A phenylalanine on a β-strand of the target, an enzyme from Ralstonia solanacearum related to lactoylglutathione lyase, marks the site addressed by a 91-residue minibinder. Just beyond it runs a loop that offers both hydrophobic side chains and backbone groups for hydrogen bonding. All structures and binding effects described here are computed, not measured.

Target sequence: MASVINWFEIPTADFPRAVTFYEHVFDTRLKQEDMGELRMGVFPAGETTVHGALVHGQGFAPSDRGSVLYLNAPDLDTVLERVNGNGGQCVFGPMTLPDHMGRIAHIVDTEGNRIGLHEPDATTQAYLLQP

Starting binder sequence: GRTSEDSVTVDGEKVTATLSVLEDGGNYLLLRIEYESGEEQELPIPTLWVKNPDPDNPAEFEFSDYNTKITFRLRLYYNPETEEVRITIRQ

In the starting model, the binder's fifth strand pairs with this loop, its Glu62 and Ser64 making backbone hydrogen bonds to target Thr96 and Pro94. Binder Gln41, Leu43 and Phe63 surround the target's phenylalanine, Phe92. Each step modifies the current lead, the best design so far.

## Step 1: Phe61Ile/Glu62Arg

Under Phe61Ile/Glu62Arg, predicted affinity moves downward. In the lead, binder Phe61 rests against target Met95, Leu97 and Pro98, beside the Glu62 backbone bond, but the variant cannot be placed reliably. A smaller, branched side chain may cover that patch poorly, although the charge reversal at position 62 could also be responsible.

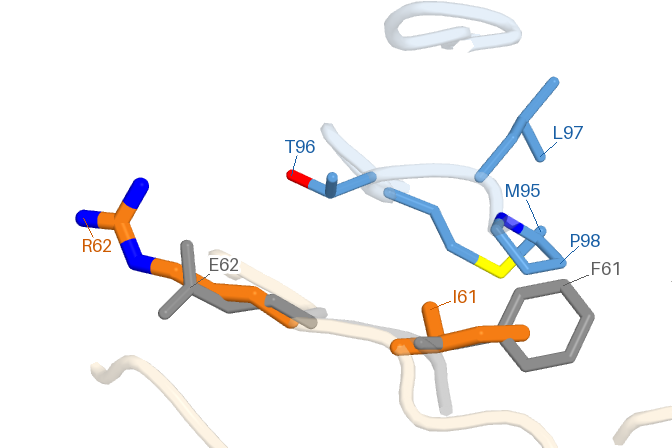
Phe61Ile/Glu62Arg beside target Met95, Thr96, Leu97 and Pro98, with old side chains gray, new ones orange and target residues blue. Throughout, dashed lines are the polar contacts of just the one model drawn; some don't hold up in repeat predictions, and the text doesn't count them.

## Step 2: Leu43Phe/Ser64Asp

Relative to the current lead, Leu43Phe/Ser64Asp leaves the predicted association about the same. Binder Leu43 touches target Phe92 and His106, and phenylalanine extends this to Met95 and Ile104. Binder Asp64 keeps the backbone bond to target Pro94 and adds packing there, while binder Leu31 loses target Met95. The wider contact brings no net gain, and the starting design stays.

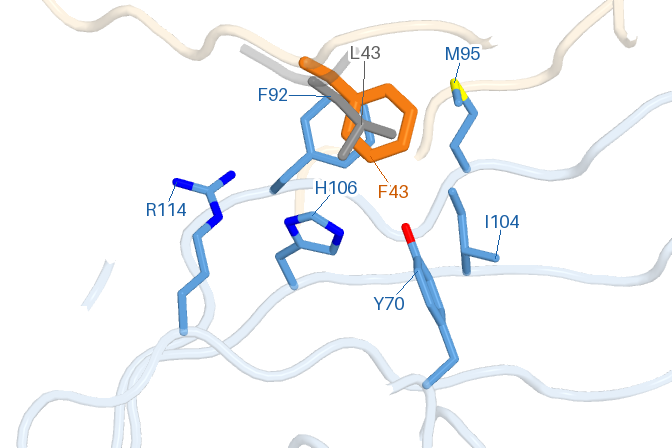
Leu43Phe among target Phe92, Met95, Ile104 and His106.

## Step 3: Glu42Ile/Asp65Ser

In the prediction, Glu42Ile/Asp65Ser looks like a large setback. Binder Glu42 originally bonds through its backbone to target Arg114, and binder Asp65 only grazes target Gly93 and Pro94. The variant has no dependable bound arrangement, and these modest contacts do not explain so large a loss.

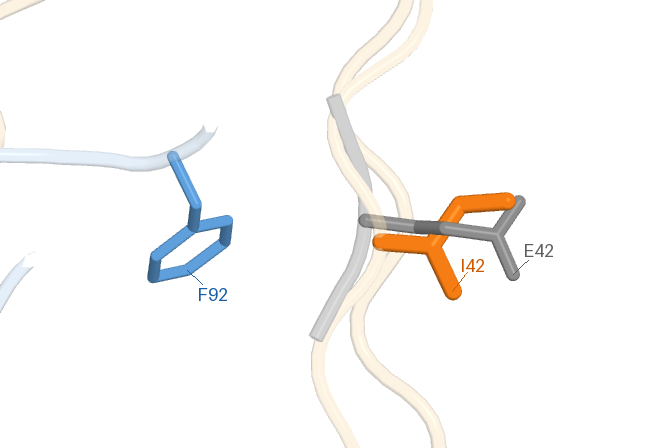
Glu42Ile near target Phe92.

## Step 4: Gln41Ser/Leu43Met

Judged against the current lead, the Gln41Ser/Leu43Met variant's modelled hold is neither firmer nor looser. Binder Gln41 lies against target Val91 and Phe92 and hydrogen-bonds to the Gly93 backbone; the shorter serine gives up nearly all of this. Binder Met43 adds target Ile104 to leucine's contacts, while binder Leu31 again loses target Met95. Gains and losses may cancel, and neither substitution is kept.

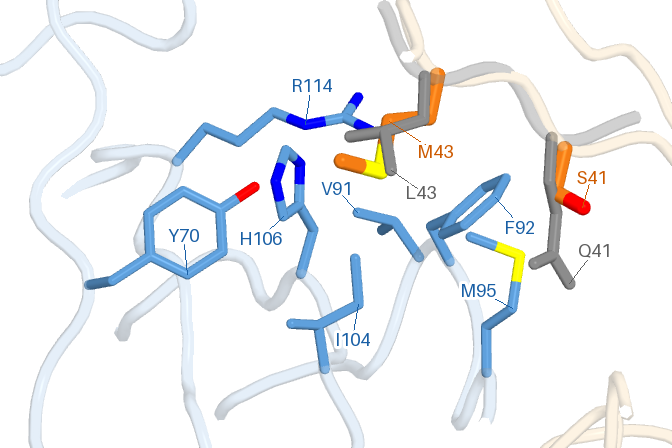
Gln41Ser/Leu43Met beside target Val91, Phe92, Ile104 and His106.

## Step 5: Asn52Ser

Under Asn52Ser, computed affinity moves upward. Neither residue at this binder loop position makes a lasting contact with the target, so the interface offers no direct explanation, though an effect on loop shape is possible. The variant becomes the current lead.

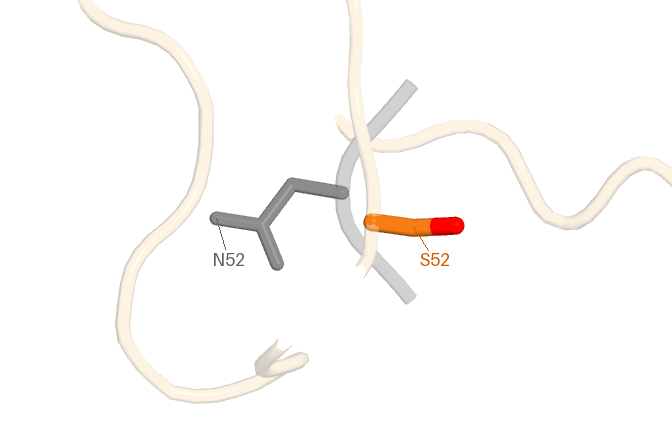
Asn52Ser, with no target residue close enough to be drawn.

## Step 6: Leu43Phe

Relative to the current lead, Leu43Phe alone weakens the predicted association. The ring again reaches target Met95 and Ile104 as well as Phe92 and His106, and binder Ile45 takes over from binder Leu31 against target Met95. The larger side chain may fit less comfortably despite touching more. Step 2 also carries Ser64Asp and lacks Asn52Ser, and either difference could account for its neutral result.

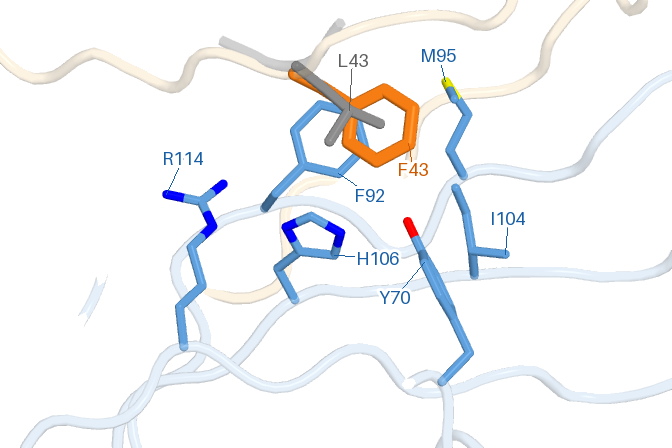
Leu43Phe with target Phe92, Met95, Ile104 and His106.

## Step 7: Phe61Trp

As modelled, Phe61Trp looks like a major loss. Tryptophan meets target Met95, Leu97 and Pro98 just as phenylalanine does, and binder Ala59 gains contact with target Pro98. The contacts alone do not explain the decline. One inference is that the bulky indole strains the neighbouring backbone pairing.

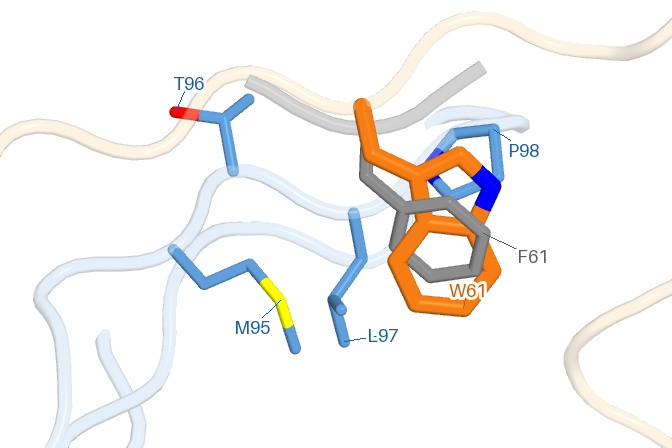
Phe61Trp against target Met95, Leu97 and Pro98.

## Step 8: Leu31Phe/Glu60Leu

Judged against the current lead, the Leu31Phe/Glu60Leu variant's predicted hold is looser. On the binder's third strand, Phe31 keeps target Met95 and adds target Phe92, but the bond from binder Glu42 to target Arg114 disappears. Binder Leu60, like the glutamate, only skims target Thr96 to Pro98, so its hydrophobic surface probably earns little. Either substitution could carry the cost.

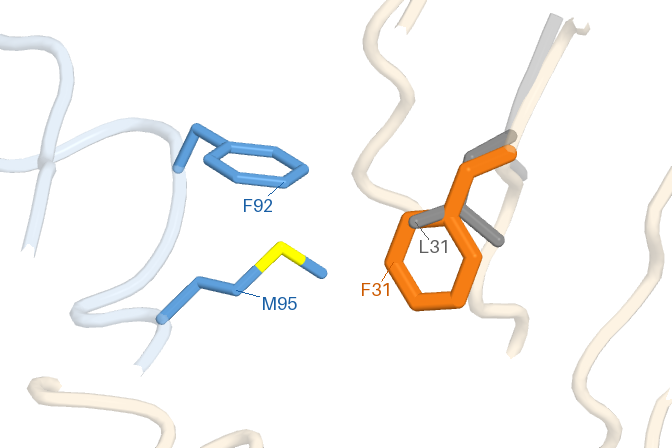
Leu31Phe beside target Phe92 and Met95.

## Step 9: Glu42Gln/Glu62Gln

Under Glu42Gln/Glu62Gln, expected affinity falls. Both binder positions keep their backbone bonds, to target Arg114 and Thr96 respectively. Glutamine resembles glutamate in size but lacks its charge, so longer-range electrostatics may matter at one or both positions even where the hydrogen bonds are unchanged.

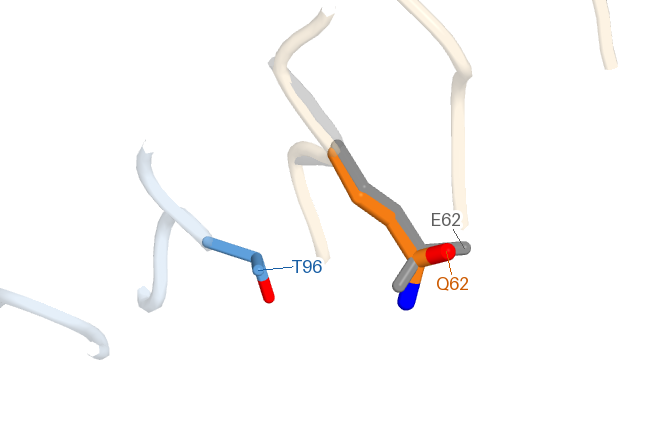
Glu62Gln next to target Thr96.

## Step 10: Ile45Tyr

Relative to the current lead, Ile45Tyr greatly weakens the computed association. Ile45, on the binder's fourth strand, only brushes target Met95, and the tyrosine variant finds no convincing placement. A light contact need not mean spare room: a rigid aromatic ring may crowd the interface or the binder's own side chains.

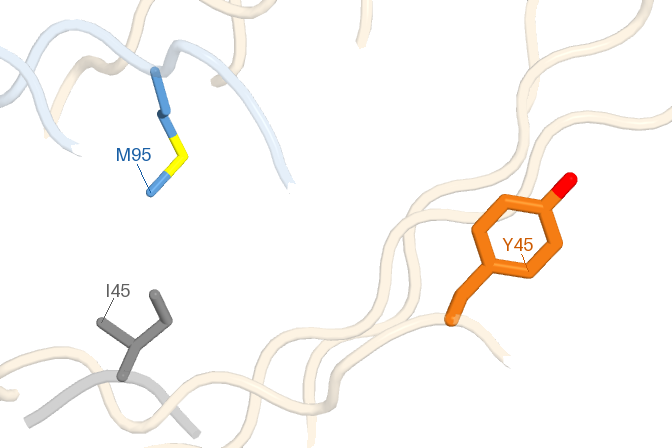
Ile45Tyr near target Met95, with the variant laid onto the earlier design's pose.

## Step 11: Val21Tyr/Tyr66Arg

The Val21Tyr/Tyr66Arg mutant looks far poorer in predicted binding, and its position on the target is uncertain. In the lead, binder Tyr66 nestles against target Leu80, Asn84 and Cys90, and hydrogen-bonds to the backbones of target Leu80 and Gly93. Flexible, charged arginine is probably a poor substitute for that ring. Binder Val21 has no regular target contact, but enlarging it could disturb the fold.

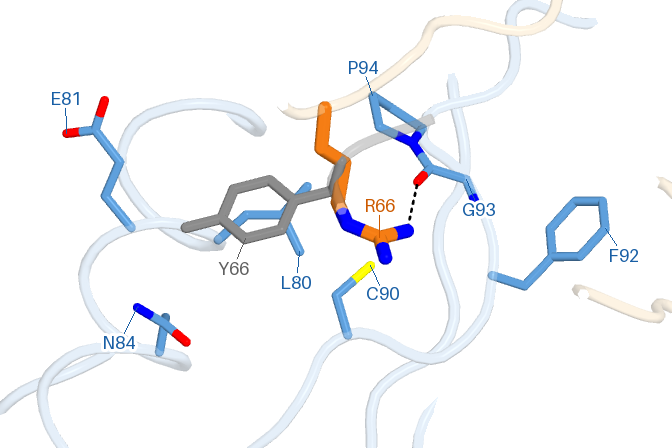
Tyr66Arg among target Leu80, Asn84, Cys90 and Gly93.

## Step 12: Glu42Ala/Leu43His

Judged against the current lead, the Glu42Ala/Leu43His variant's modelled hold is much looser, and no trustworthy complex emerges. Histidine puts a polar ring where binder Leu43 meets target Phe92 and His106, while alanine removes a charge from the binder residue bonded to target Arg114. Both are plausible costs, and this step cannot separate them.

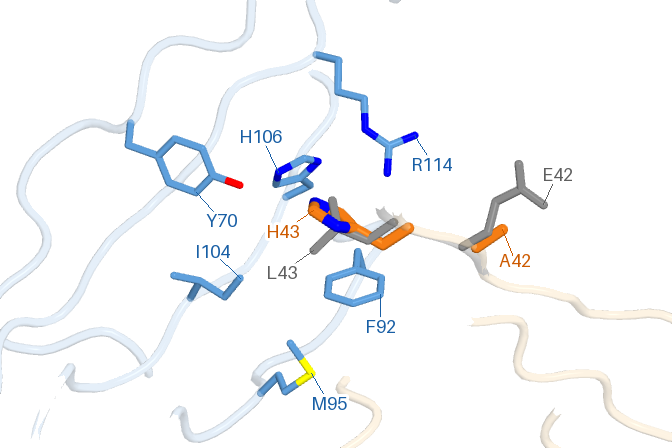
Glu42Ala/Leu43His near target Phe92, His106 and Arg114.

## Step 13: Leu43Ile/Glu62Leu

Under Leu43Ile/Glu62Leu, predicted affinity declines. Binder Ile43 still touches target Phe92 and His106, and binder Leu62 retains the backbone bond to target Thr96. Binder Leu31 loses target Met95, but that also happens in neutral steps. Altered branching at position 43 or the missing charge at 62 may matter more.

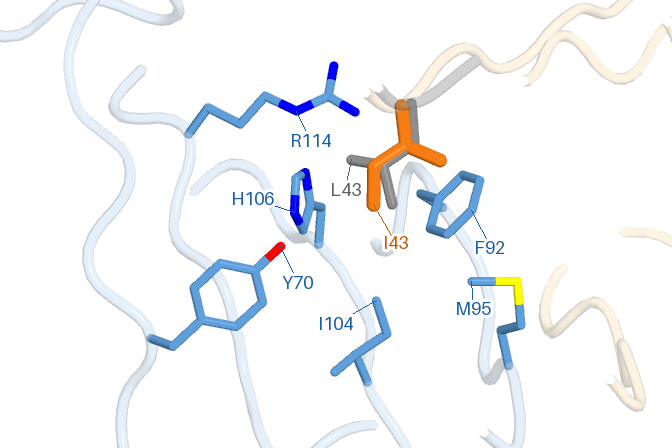
Leu43Ile beside target Phe92, Ile104 and His106.

## Step 14: Leu43Phe/Trp49Phe

Relative to the current lead, Leu43Phe/Trp49Phe sharply weakens the predicted association and leaves the binding geometry unresolved. In the lead, Trp49 reaches from a binder loop to cover target Leu97, Met101 and Ile104. Since Leu43Phe alone costs less on the same background, shrinking this ring probably adds to the damage, perhaps by leaving the hydrophobic patch partly uncovered.

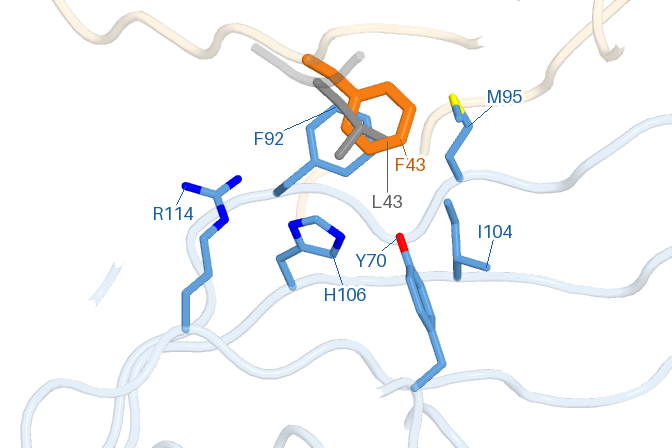
Leu43Phe amid target Phe92, Met95, Ile104 and His106.

## Step 15: Pro44Glu/Phe72Tyr

In the prediction, Pro44Glu/Phe72Tyr looks like a large improvement. Neither binder position, on the fourth and sixth strands, touches the target consistently before or after. Elsewhere, binder Ser64 gains packing against target Pro94, and binder Asn67 loses its hydrogen bond to the target's Cys90 backbone, shifts that hardly explain the gain. Replacing proline restores a backbone NH and may regularize the strand, but the tyrosine could also contribute. Both substitutions enter the current lead.

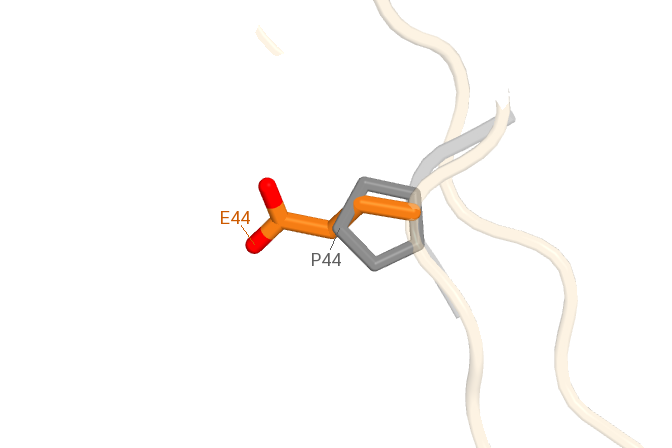
Pro44Glu, with no target residue near enough to be shown.

## Step 16: Asp65Gly

Judged against the current lead, the Asp65Gly variant's computed hold is far looser. Binder Asp65 makes only glancing contact with target Gly93, and glycine similarly skims target Gly93 and Pro94. The cause may instead be conformational, since glycine could loosen the backbone between binder Ser64 and Tyr66, both of which bond to the target loop.

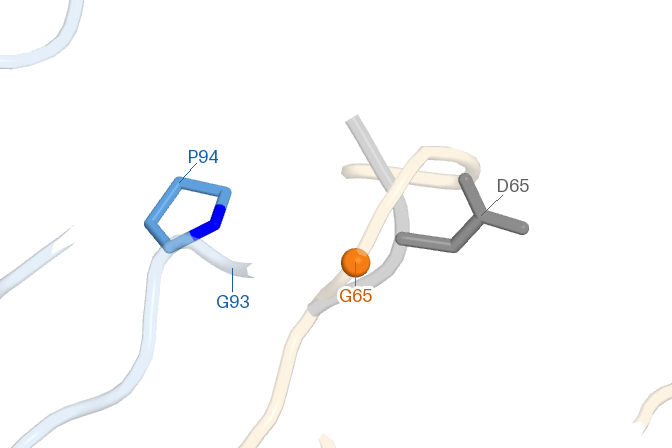
Asp65Gly beside target Gly93 and Pro94.

## Step 17: Gln41Met/Phe61Trp

Under Gln41Met/Phe61Trp, predicted affinity drops steeply. Binder Met41 keeps target Phe92 but loses target Val91 and the Gly93 hydrogen bond, while binder Trp61 retains phenylalanine's partners. Packing shifts around them: target Met95 exchanges binder Leu31 and Phe63 for Leu43, and binder Trp49 and Ala59 reach target Tyr70 and Pro98 respectively. Step 7 suggests that the tryptophan could suffice for the loss, leaving methionine's share unknown.

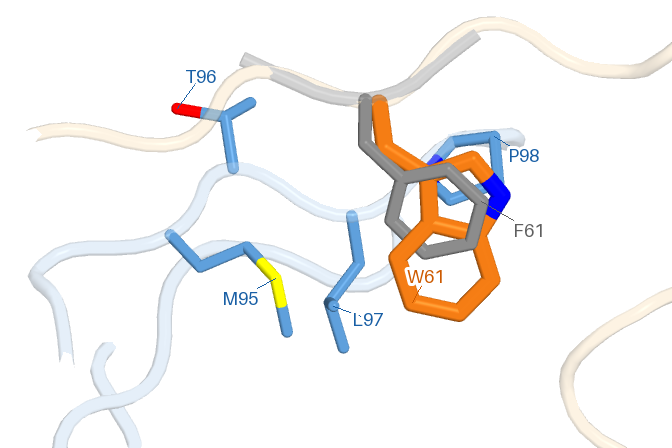
Phe61Trp with target Met95, Thr96, Leu97 and Pro98.

## Step 18: Ile45Met/Ser64Arg

Relative to the current lead, Ile45Met/Ser64Arg strengthens the predicted association. Binder Arg64 preserves serine's backbone bond and packing with target Pro94 and reaches target Asp77 to form a salt bridge, although it also approaches the like charge of target Arg103. Binder Met45 lightly touches target Met95, where isoleucine in this background has no persistent contact. The salt bridge is an attractive explanation, but neither substitution is tested alone. Both are carried forward.

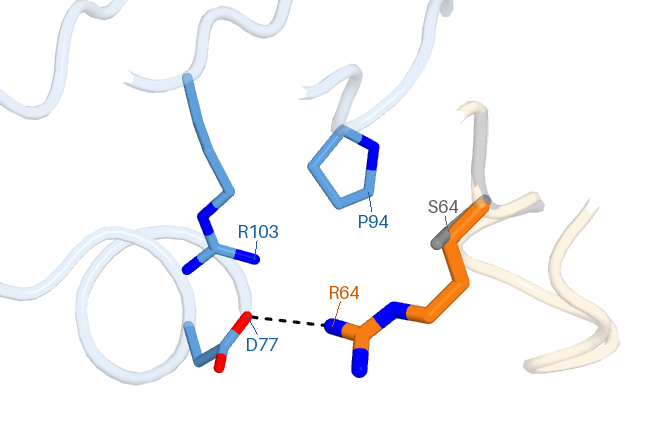
Ser64Arg among target Asp77, Pro94 and Arg103.

## Step 19: Tyr66Phe

As modelled, Tyr66Phe looks like an even trade. Losing the hydroxyl removes the hydrogen bond to the target's Leu80 backbone, but the ring still lies against target Leu80, Asn84 and Cys90, and the backbone bond to target Gly93 persists. Target Glu81 now meets the ring and forms a salt bridge with binder Lys69. The hydroxyl thus appears dispensable or compensated, and the lead keeps its tyrosine.

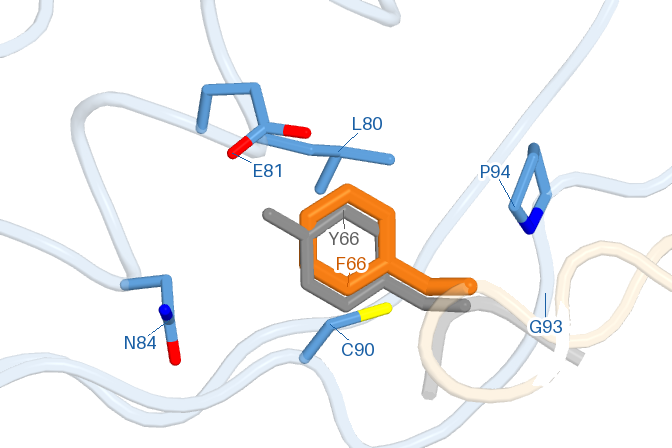
Tyr66Phe beside target Leu80, Glu81, Asn84 and Cys90.

## What the target asks of a binder

The best design is that of step 18. It carries Pro44Glu/Ile45Met/Asn52Ser/Ser64Arg/Phe72Tyr and is predicted to bind far better than the starting design.

Final binder sequence: GRTSEDSVTVDGEKVTATLSVLEDGGNYLLLRIEYESGEEQELEMPTLWVKSPDPDNPAEFEFRDYNTKITYRLRLYYNPETEEVRITIRQ

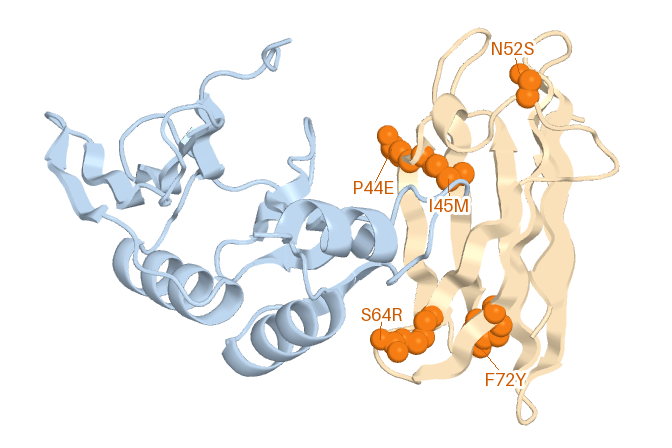
The whole final complex, with the target pale blue, the binder pale orange and side chains that differ from the start as orange spheres.

The predictions favor a binder that pairs its backbone at positions 62, 64 and 66 with target Thr96, Pro94 and Gly93, and surrounds that pairing with closely fitted hydrophobic side chains. In the final, confidently modelled interface, binder Leu31, Leu43 and Phe63 gather around target Phe92, assisted by binder Gln41. Binder Phe61 covers target Met95, Leu97 and Pro98, and binder Trp49 covers target Leu97, Met101 and Ile104. On the binder, the preferred choices are leucine or possibly methionine at 43, tryptophan at 49, phenylalanine at 61, and tyrosine or phenylalanine at 66.

At the rim, the favored design pairs binder Arg64 and Lys51 with target Asp77 and Asp99 and keeps its own glutamates at 42 and 62. Away from the target, it benefits from Ser52 and from Glu44 together with Tyr72. The predictions disfavor binder substitutions to phenylalanine at 43, tyrosine at 45, tryptophan at 61 and glycine at 65. They also argue against histidine at 43, phenylalanine at 49 and arginine at 66, though less firmly, because each is tested only alongside another substitution.